Seventeen-free guesswork aside: reading a nanobody against a GNAT acetyltransferase

The starting design is a nanobody that sits across the strands and a neighboring helix of a GNAT family acetyltransferase from Marinobacter.

Target: MSVATKELCLVPVQPDKAGLLKELFVEMAKTIELRHPVSAKESDIRENFLSGEPGLAWFINFDGEIVGYVTGYTGINSSRAQPILFIDDIYLKESARRRGLGEKVIDELKTIAKGLACRELRWQALKTNVGAQRFYQKIRADKSDAAIDYAISL

Starting nanobody: QVQLVESGGGLVQPGGSLRLSCAASGFTISEAVVGWYRQAPGKQRELVARFSAGNVARYADSVKGRFTISGDNAKNTVYLQMNSLKPEDTAVYYCNAELFPDPDSYRLENYWGQGTQVTVSS

Predicted starting complex, target first:
């Protein structure tokens, strides 16, 4: 009989769970009304998130239940010559959006970033996601809007 | 079959040290969330130390600076070095692993060893 840990932890996503990760991508996209549909194939997820590069992926585990996911990648701050951990997505299922779980996810990500020798944990929030922005302010994350993003499709 | 076997417990004086070992079989420790919990009489089992993703340790506040978790992937074994032991550290220490029980599972399961007693007598 298994005793519950009652702990939140991030569990690296293994290749045999690419399907579950994709289900969570689709679930998050519906929640935020993503402009583009989720086009990721399981094979691309496995190759690009679950093989160590370019991306990283974790399940959010609470008491054995997968309640969300985190994706990200390591990058560099050129002016300081220091690695950073950039978080692309943080998603908690609606049923798991309770006080304290989001903070625990951020705490786990800080630990992971330190283990990757990163000096900064960085992410973005949609301008329309006022709830997320309030949460990040509550945990005292520094906000910056000094830059404009550009992209060229290849 | 997943198995976790603890060893290294015993009686020690306050200020002393012990090193606990957890030999794992049936899975690779690098693929699981592994750690140590303890349970004192009449209390709930509580986290002592665990590896988070990326092999980085997390500790309970009560043991930070005194206890160190480490792993040896070649031996598939997790250790807990306990220094500056206090009577409050007296408990049964359990090795824990959280992992998917099979490729088709979408839920992690907790696996526990039988525990090893640590007694710090004043």
């Amino acid at each position: 009989m298994s005793v519950a840990t009652k702990e939140l932890c991030l569990v690296p996503v293994q290749p045999d769970k690419a399907g579950l990760l994709k289900e969570l991508f689709v679930e998050m996209a519906k929640t935020i009304e993503l402009r583009h549909p989720v086009s990721a194939k399981e094979s691309d997820i496995r190759e690009n998130f679950l093989s160590g590069e370019p991306g990283l992926a974790w399940f959010i585990n609470f008491d054995g239940e997968i309640v969300g996911y985190v994706t990200g990648y390591t990058g560099i701050n050129s002016s300081r010559a220091q690695p950073i951990l950039f978080i692309d997505d943080i998603y908690l299922k609606e049923s798991a959006r309770r006080r304290g779980l989001g903070e625990k996810v951020i705490d786990e990500l800080k630990t992971i970033a330190k283990g990757l020798a990163c000096r900064e944990l960085r992410w973005q929030a949609l301008k329309t996601n006022v709830g997320a922005q309030r949460f990040y302010q509550k945990i005292r994350a520094d906000k910056s809007d000094a830059a404009i993003d550009y992209a060229i499709s290849l | 079959q997943v198995q976790l076997v603890e060893s290294g417990g015993g009686l020690v004086q306050p200020g002393g040290s012990l090193r606990l070992s957890c030999a794992a079989s049936g899975f690779t420790i690098s693929e699981a969330v592994v750690g140590w919990y303890r349970q004192a009489p009449g209390k709930q089992r509580e986290l002592v130390a665990r590896f988070s993703a990326g092999n980085v340790a997390r500790y309970a506040d009560s043991v930070k600076g005194r206890f160190t978790i480490s792993g040896d992937n070649a031996k598939n074994t997790v250790y807990l070095q306990m220094n500056s032991l206090k009577p409050e550290d007296t408990a049964v220490y359990y090795c824990n692993a959280e992992l998917f029980p099979d490729p088709d599972s979408y839920r992690l399961e907790n696996y526990w060893g039988q525990g090893t007693q640590v007694t710090v007598s004043s």

Numbering runs sequentially along each chain, not by an antibody scheme. The nanobody's CDR2 meets the target helix around Glu108 and Thr111, CDR3 lies over target Val11, Phe59, Asn61 and Ile66, and framework residues touch the target's N-terminus. All structures and binding effects here come from evaluating computer models, not from measurement. Every swap is in the nanobody, and each variant is compared with the baseline, the best design so far.

1. What does Glu98→Gln + Phe100→Met + Pro103→Asp do to CDR3? Glu98 hydrogen-bonds to target Asn61, Phe100 rests on target Lys17, Phe59 and Ile66, and Pro103's backbone bonds to that lysine. Prediction: the variant scores below the baseline and finds no reliable placement. Losing an aromatic ring or proline's rigidity could unsettle the loop, but the causes cannot be separated.

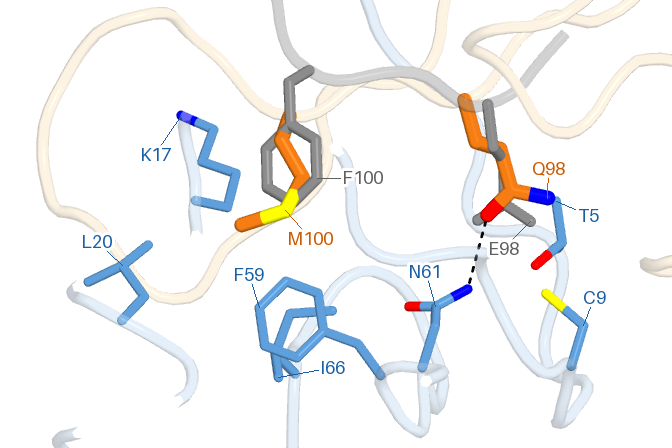
Phe100→Met and Glu98→Gln near target Lys17, Phe59, Asn61 and Ile66, with old side chains gray, new ones orange and target residues blue. Each close-up shows one of several predicted models, with close polar atoms joined by dashes; a bond that most other predictions lack is treated as absent in the text.

2. How does Ser52→Ala + Gly54→Leu + Glu98→Leu fare? In CDR2, Ser52 grazes the target helix and Gly54 has no lasting partner, while Glu98 bonds to target Asn61. Prediction: the modelled interface improves, and this becomes the baseline. Leu98 now leans on Asn61, Ala52 still only grazes, and Leu54 makes no stable contact. Elsewhere, nanobody Arg58 gains a salt bridge to target Asp107. Removing a charge near greasy residues may help, though no swap is isolated.

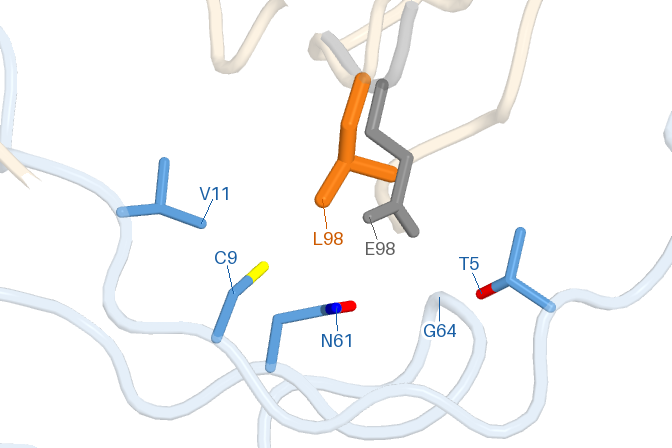
Glu98→Leu beside target Cys9, Val11 and Asn61.

3. What follows from Ala53→Gly + Asn55→Asp + Arg58→Lys in CDR2? Ala53 touches target Ile112, Asn55 is free, and Arg58 bonds to target Asp107, Glu108 and Thr111. Prediction: the swaps are tolerated, without displacing the baseline. Gly53 and Asp55 make little or no contact. Lys58 forms salt bridges with target Glu7 and Glu108, suggesting that positive charge matters more than arginine's exact bonds.

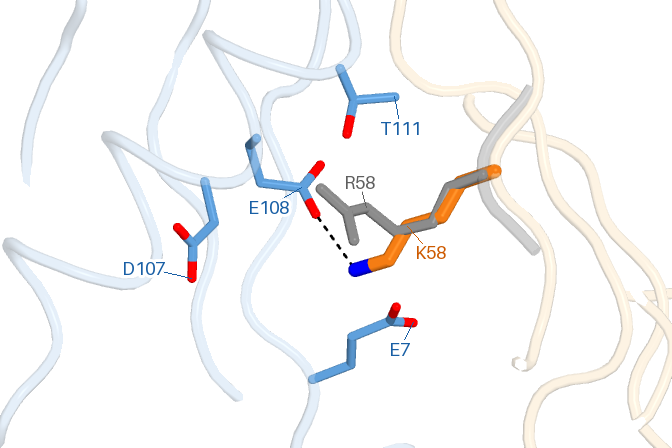
Arg58→Lys among target Glu7, Asp107, Glu108 and Thr111.

4. What about Glu31→Lys + Arg50→Lys + Arg107→Lys + Leu108→Tyr? Glu31 touches target Gln14, and Arg50 binds target Glu108 and the Leu8 backbone. Arg107 skims the target's Asp63–Glu65 stretch, while Leu108 nestles against target Val11, Asn61, Gly64 and Ile66. Prediction: the set is severely damaging, leaving no dependable pose. Lysine may not reproduce Arg50's bonds, or tyrosine's hydroxyl may suit the largely nonpolar patch poorly.

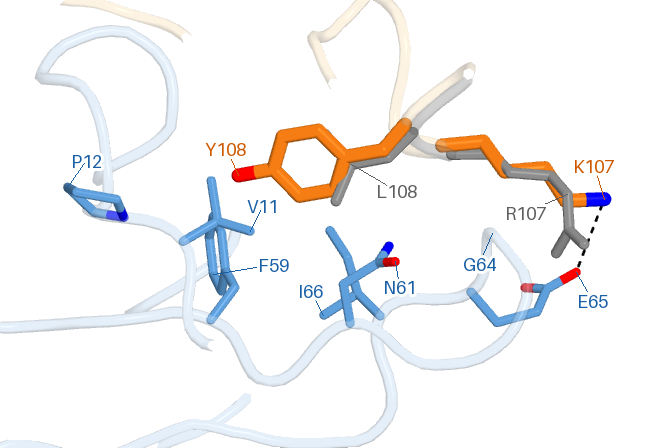
Leu108→Tyr and Arg107→Lys near target Val11, Asn61, Gly64, Glu65 and Ile66.

5. Does Ala32→Gly matter? This CDR1 alanine has no regular contact with the target. Prediction: the effect is neutral, and the baseline stays. Glycine makes no contact either, so the methyl group seems dispensable, although nanobody Trp112 loses its bond to the target Val3 backbone.

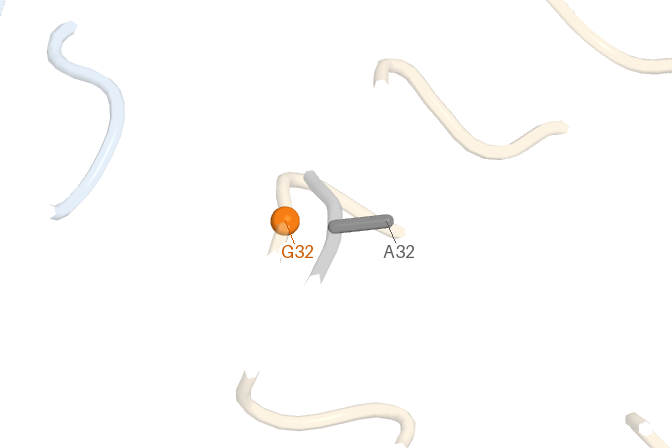
Ala32→Gly, with no target residue close enough to draw.

6. Where does Glu31→Ser + Val33→Ile + Leu98→Gln + Leu108→Phe lead? The old residues touch target Gln14, Val11, Asn61 and the patch around Ile66, respectively. Prediction: the variant is expected to bind worse. Ser31 lets go, Ile33 shifts to target Cys9, and Gln98 hydrogen-bonds to Asn61. Phe108 covers the same patch but loses the backbone bond to target Gly64. That loss, extra bulk at 33 or polarity at 98 could be responsible.

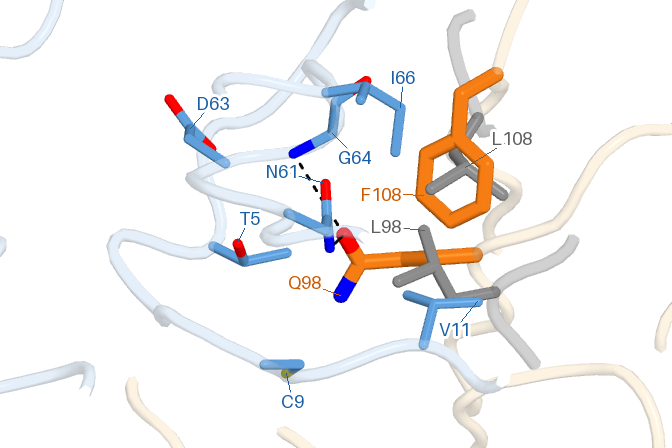
Leu108→Phe and Leu98→Gln near target Val11, Asn61, Gly64 and Ile66.

7. What happens with Val56→Ser + Ala57→His + Tyr106→Ala + Leu108→Ala? Val56 lies against target Thr111 and Gly115, Ala57 brushes Thr111, Tyr106 brushes target Leu20, Glu23 and Ile66, and Leu108 fills its patch. Prediction: the modelled interface deteriorates sharply, with no convincing placement. Trimming side chains in both CDR2 and CDR3 probably removes too much packing surface.

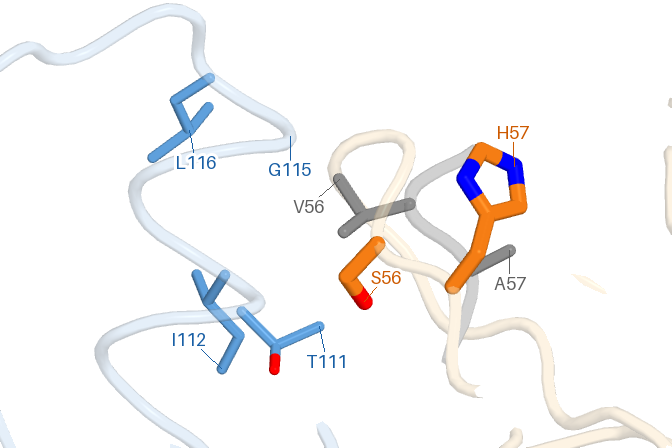
Val56→Ser and Ala57→His beside target Thr111, Ile112, Gly115 and Leu116.

8. What does Val33→Phe do alone? This CDR1 valine sits against target Val11. Prediction: the variant scores far below the baseline, and no trustworthy pose emerges. This time a single swap is responsible. The space against the target strand is probably too tight for a ring.

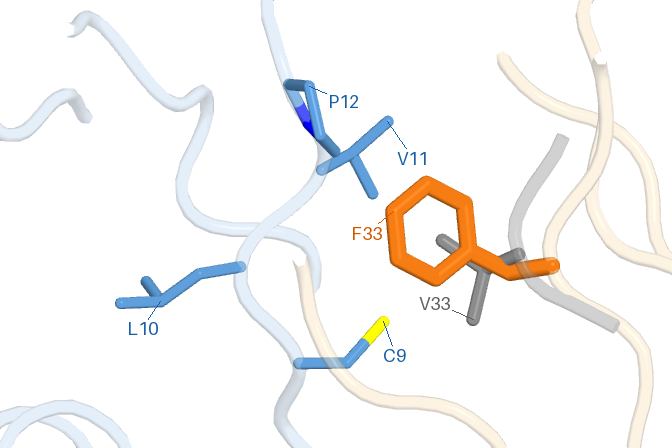
Val33→Phe facing target Cys9, Leu10, Val11 and Pro12.

9. How does Glu31→Ser + Asp102→Ser + Leu108→Phe compare? Glu31 touches target Gln14, Asp102 grazes target Lys17, and Leu108 occupies the patch by target Val11. Prediction: the variant scores level with the baseline, which is retained. Both serines make only glancing contact, while Phe108 reaches target Phe59 and keeps the Gly64 backbone bond. Ser31 and Phe108 thus look acceptable, pointing suspicion in variant 6 toward Ile33 or Gln98.

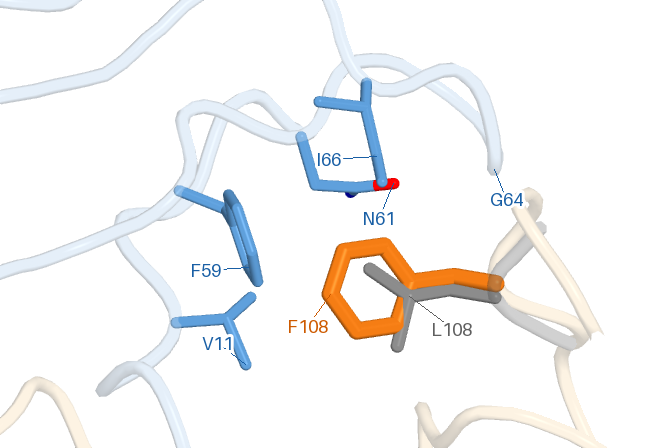
Leu108→Phe among target Val11, Phe59, Asn61, Gly64 and Ile66.

10. What comes of Arg50→Gln + Ala52→Leu + Arg58→Phe? Both arginines form salt bridges with target Glu108, Arg58 also binds target Asp107 and Thr111, and Ala52 skims the same helix. Prediction: the effect is negative. Leu52 reaches target Ile112, but Gln50 merely brushes target Lys6 and Phe58 brushes Thr111. The added packing probably cannot repay the lost charge pairing.

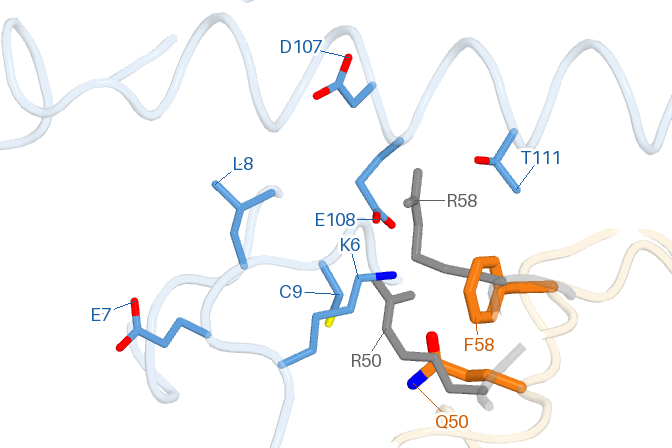
Arg58→Phe and Arg50→Gln near target Lys6, Asp107, Glu108 and Thr111.

11. Does Ala53→Gly + Asp104→Tyr + Leu108→Phe shift anything? Ala53 touches target Ile112, Asp104 has no settled partner, and Leu108 holds its usual patch. Prediction: the swaps are tolerated, and the baseline stands. Gly53 makes faint contact and Tyr104 none. Phe108 again reaches target Phe59 and keeps the backbone bond, so it appears a workable alternative to leucine.

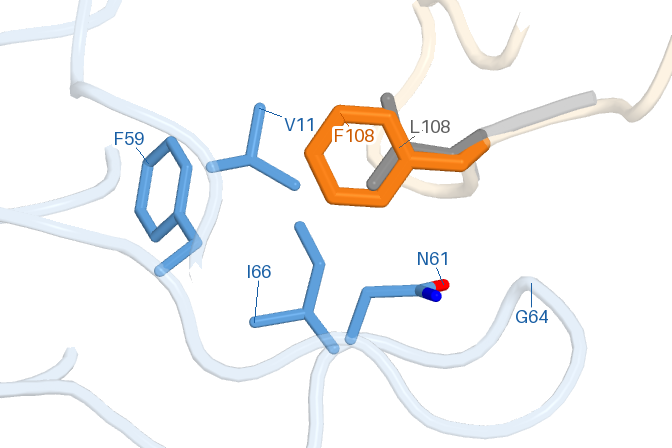
Leu108→Phe with target Val11, Phe59, Asn61, Gly64 and Ile66.

12. What is the effect of Glu31→His + Val56→His + Ala57→Glu? Glu31 meets target Gln14, Val56 meets target Thr111 and Gly115, and Ala57 grazes Thr111. Prediction: the modelled interface is essentially as good as before, so the baseline remains. His31 and Glu57 keep the old contacts, and His56 hydrogen-bonds to target Glu108 and Thr111. However, nanobody Arg50 and Arg58 give up hydrogen bonds, which may cancel the gain.

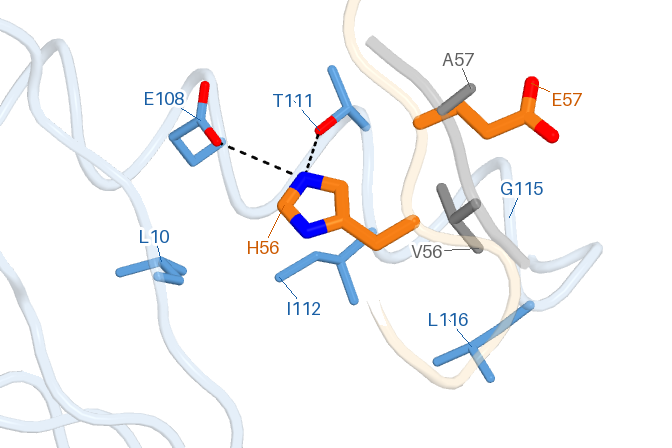
Val56→His and Ala57→Glu beside target Glu108, Thr111, Ile112 and Gly115.

13. And Ala57→Asn by itself? The alanine only brushes target Thr111. Prediction: the variant is expected to bind worse. Asn57 brushes the same residue, and nanobody Trp112 loses its bond to target Val3. Since that bond also vanished harmlessly in variant 5, the contacts do not explain the drop.

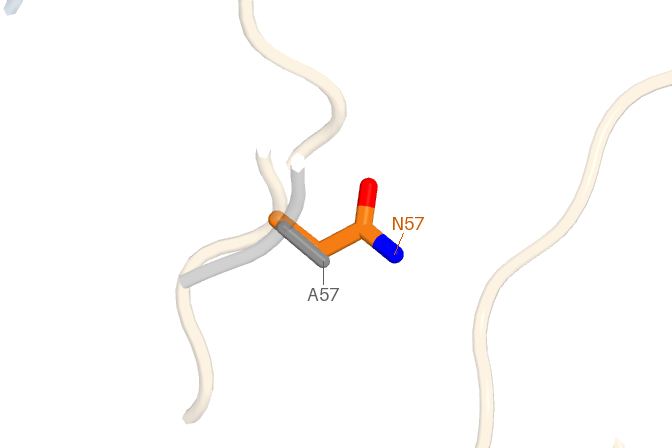
Ala57→Asn, with no target residue within drawing range.

14. How does the target take Ser30→Met + Val33→Asp + Arg58→Glu? Ser30 grazes target Gln14, Val33 rests on target Val11, and Arg58 pairs with target Asp107 and Glu108. Prediction: the effect is strongly negative, with no credible pose. Glu58 would face like charges, and Asp33 would press a charge against a nonpolar neighbor; either could be costly.

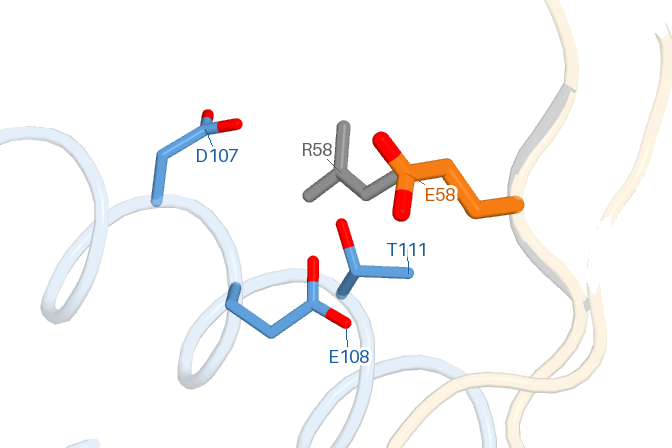
Arg58→Glu, laid onto the earlier design's pose, near target Asp107, Glu108 and Thr111.

15. What does Ser30→Thr + Arg58→Tyr + Phe100→Gln + Arg107→Glu bring? Ser30 and Arg107 touch the target lightly, Arg58 binds its acidic helix, and Phe100 covers target Lys17, Phe59 and Ile66. Prediction: the variant scores far below the baseline and has no reliable placement. Losing both the charge at 58 and the ring at 100 plausibly weakens separate anchors, and Glu107 may be repelled by target Asp63 and Glu65.

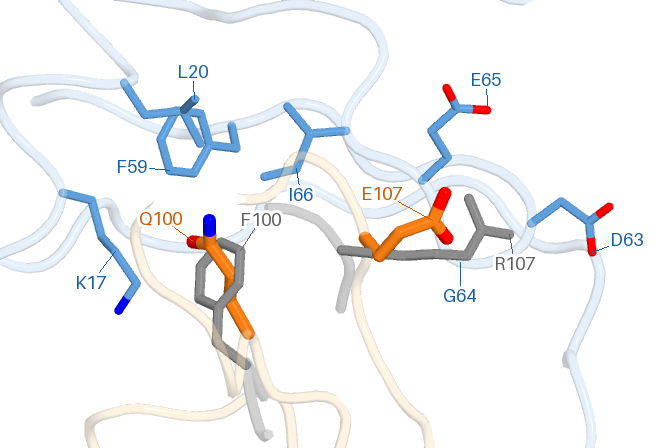
Phe100→Gln and Arg107→Glu near target Lys17, Phe59, Asp63, Glu65 and Ile66.

16. Does Asn55→Gly make a difference? This CDR2 asparagine has no consistent target partner. Prediction: the swap is advantageous and gives a new baseline. Gly55 has no partner either, but nanobody Val33, Arg45 and Ala52 gain contact with target Cys9, Val3 and Ile112, respectively. Glycine's backbone freedom may let the loop settle more comfortably.

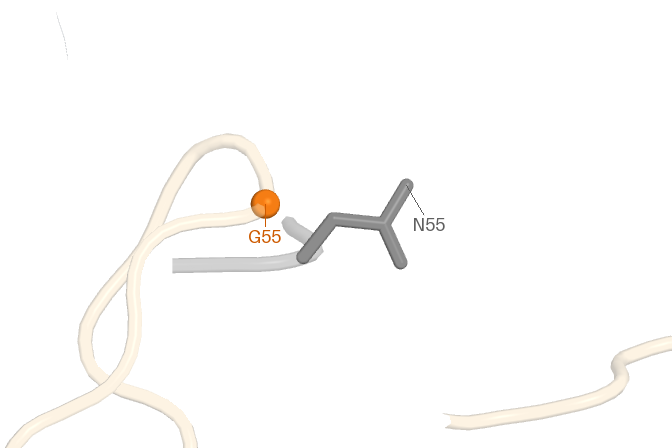
Asn55→Gly, with no target residue near enough to show.

17. What results from Ala32→Gly + Ala53→Gly + Ala57→Pro + Asn96→Arg? Ala32 and Asn96 make no lasting contact, Ala53 touches target Trp58 and Ile112, and Ala57 grazes target Thr111. Prediction: the modelled interface improves, and the swaps are kept. Arg96, at the base of CDR3, forms a salt bridge with target Glu7, which nanobody Tyr37 now also hydrogen-bonds. The glycines and proline touch only lightly. The new charge pair is a plausible cause, though proline might also stiffen CDR2.

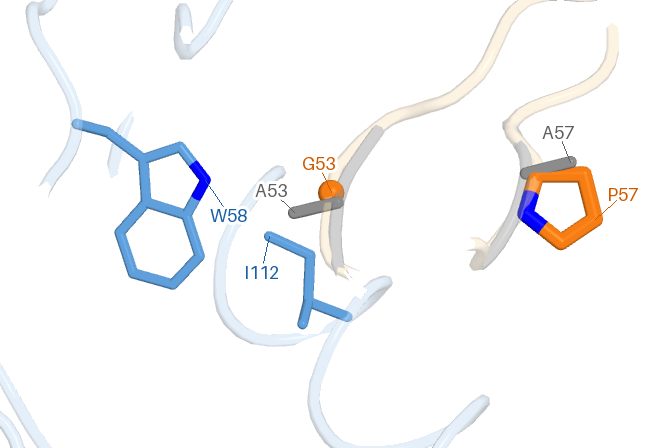
Ala53→Gly and Ala57→Pro with target Trp58 and Ile112.

Variant 17 is the overall best, carrying the swaps from variants 2, 16 and 17. It is predicted to bind far better than the start, with moderate confidence in its modelled interface.

Final nanobody: QVQLVESGGGLVQPGGSLRLSCAASGFTISEGVVGWYRQAPGKQRELVARFAGLGVPRYADSVKGRFTISGDNAKNTVYLQMNSLKPEDTAVYYCRALLFPDPDSYRLENYWGQGTQVTVSS

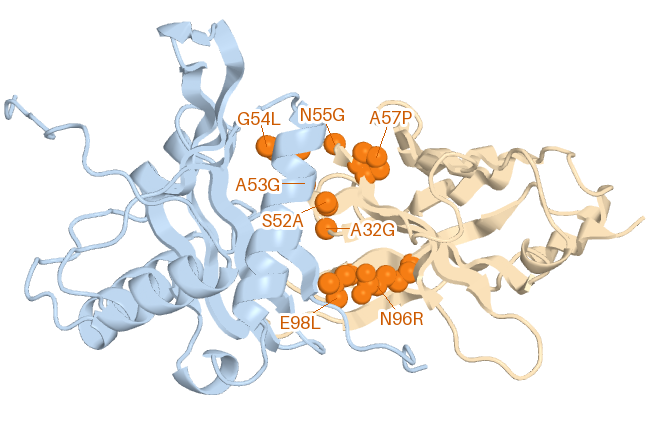
The final complex, target pale blue and nanobody pale orange, with side chains that differ from the start as orange spheres.

What does this target want? The predictions favor positive charge facing its Glu7, Asp107 and Glu108, supplied by nanobody Arg50, Arg58 and Arg96, with lysine tolerated at 58. They also favor nonpolar packing along the target's strands: a compact Val33 against Cys9 and Val11, Leu98 against Cys9 and Asn61, and Phe100 over Lys17, Phe59 and Ile66. Nanobody position 108 suits leucine or phenylalanine, with its backbone bonded to target Gly64.

In the final CDR2, Leu54 meets target Leu56, Trp58 and Leu116, Val56 lies along the helix, and glycine is favored at 55 despite making no direct contact.

The clearest things to avoid are phenylalanine at nanobody position 33 and asparagine at 57, each predicted to hurt on its own. With less certainty, because the swaps came in groups, the predictions also disfavor removing the positive charge at 58, replacing Arg50 or Phe100, putting glutamine at 98, and using alanine or tyrosine at 108.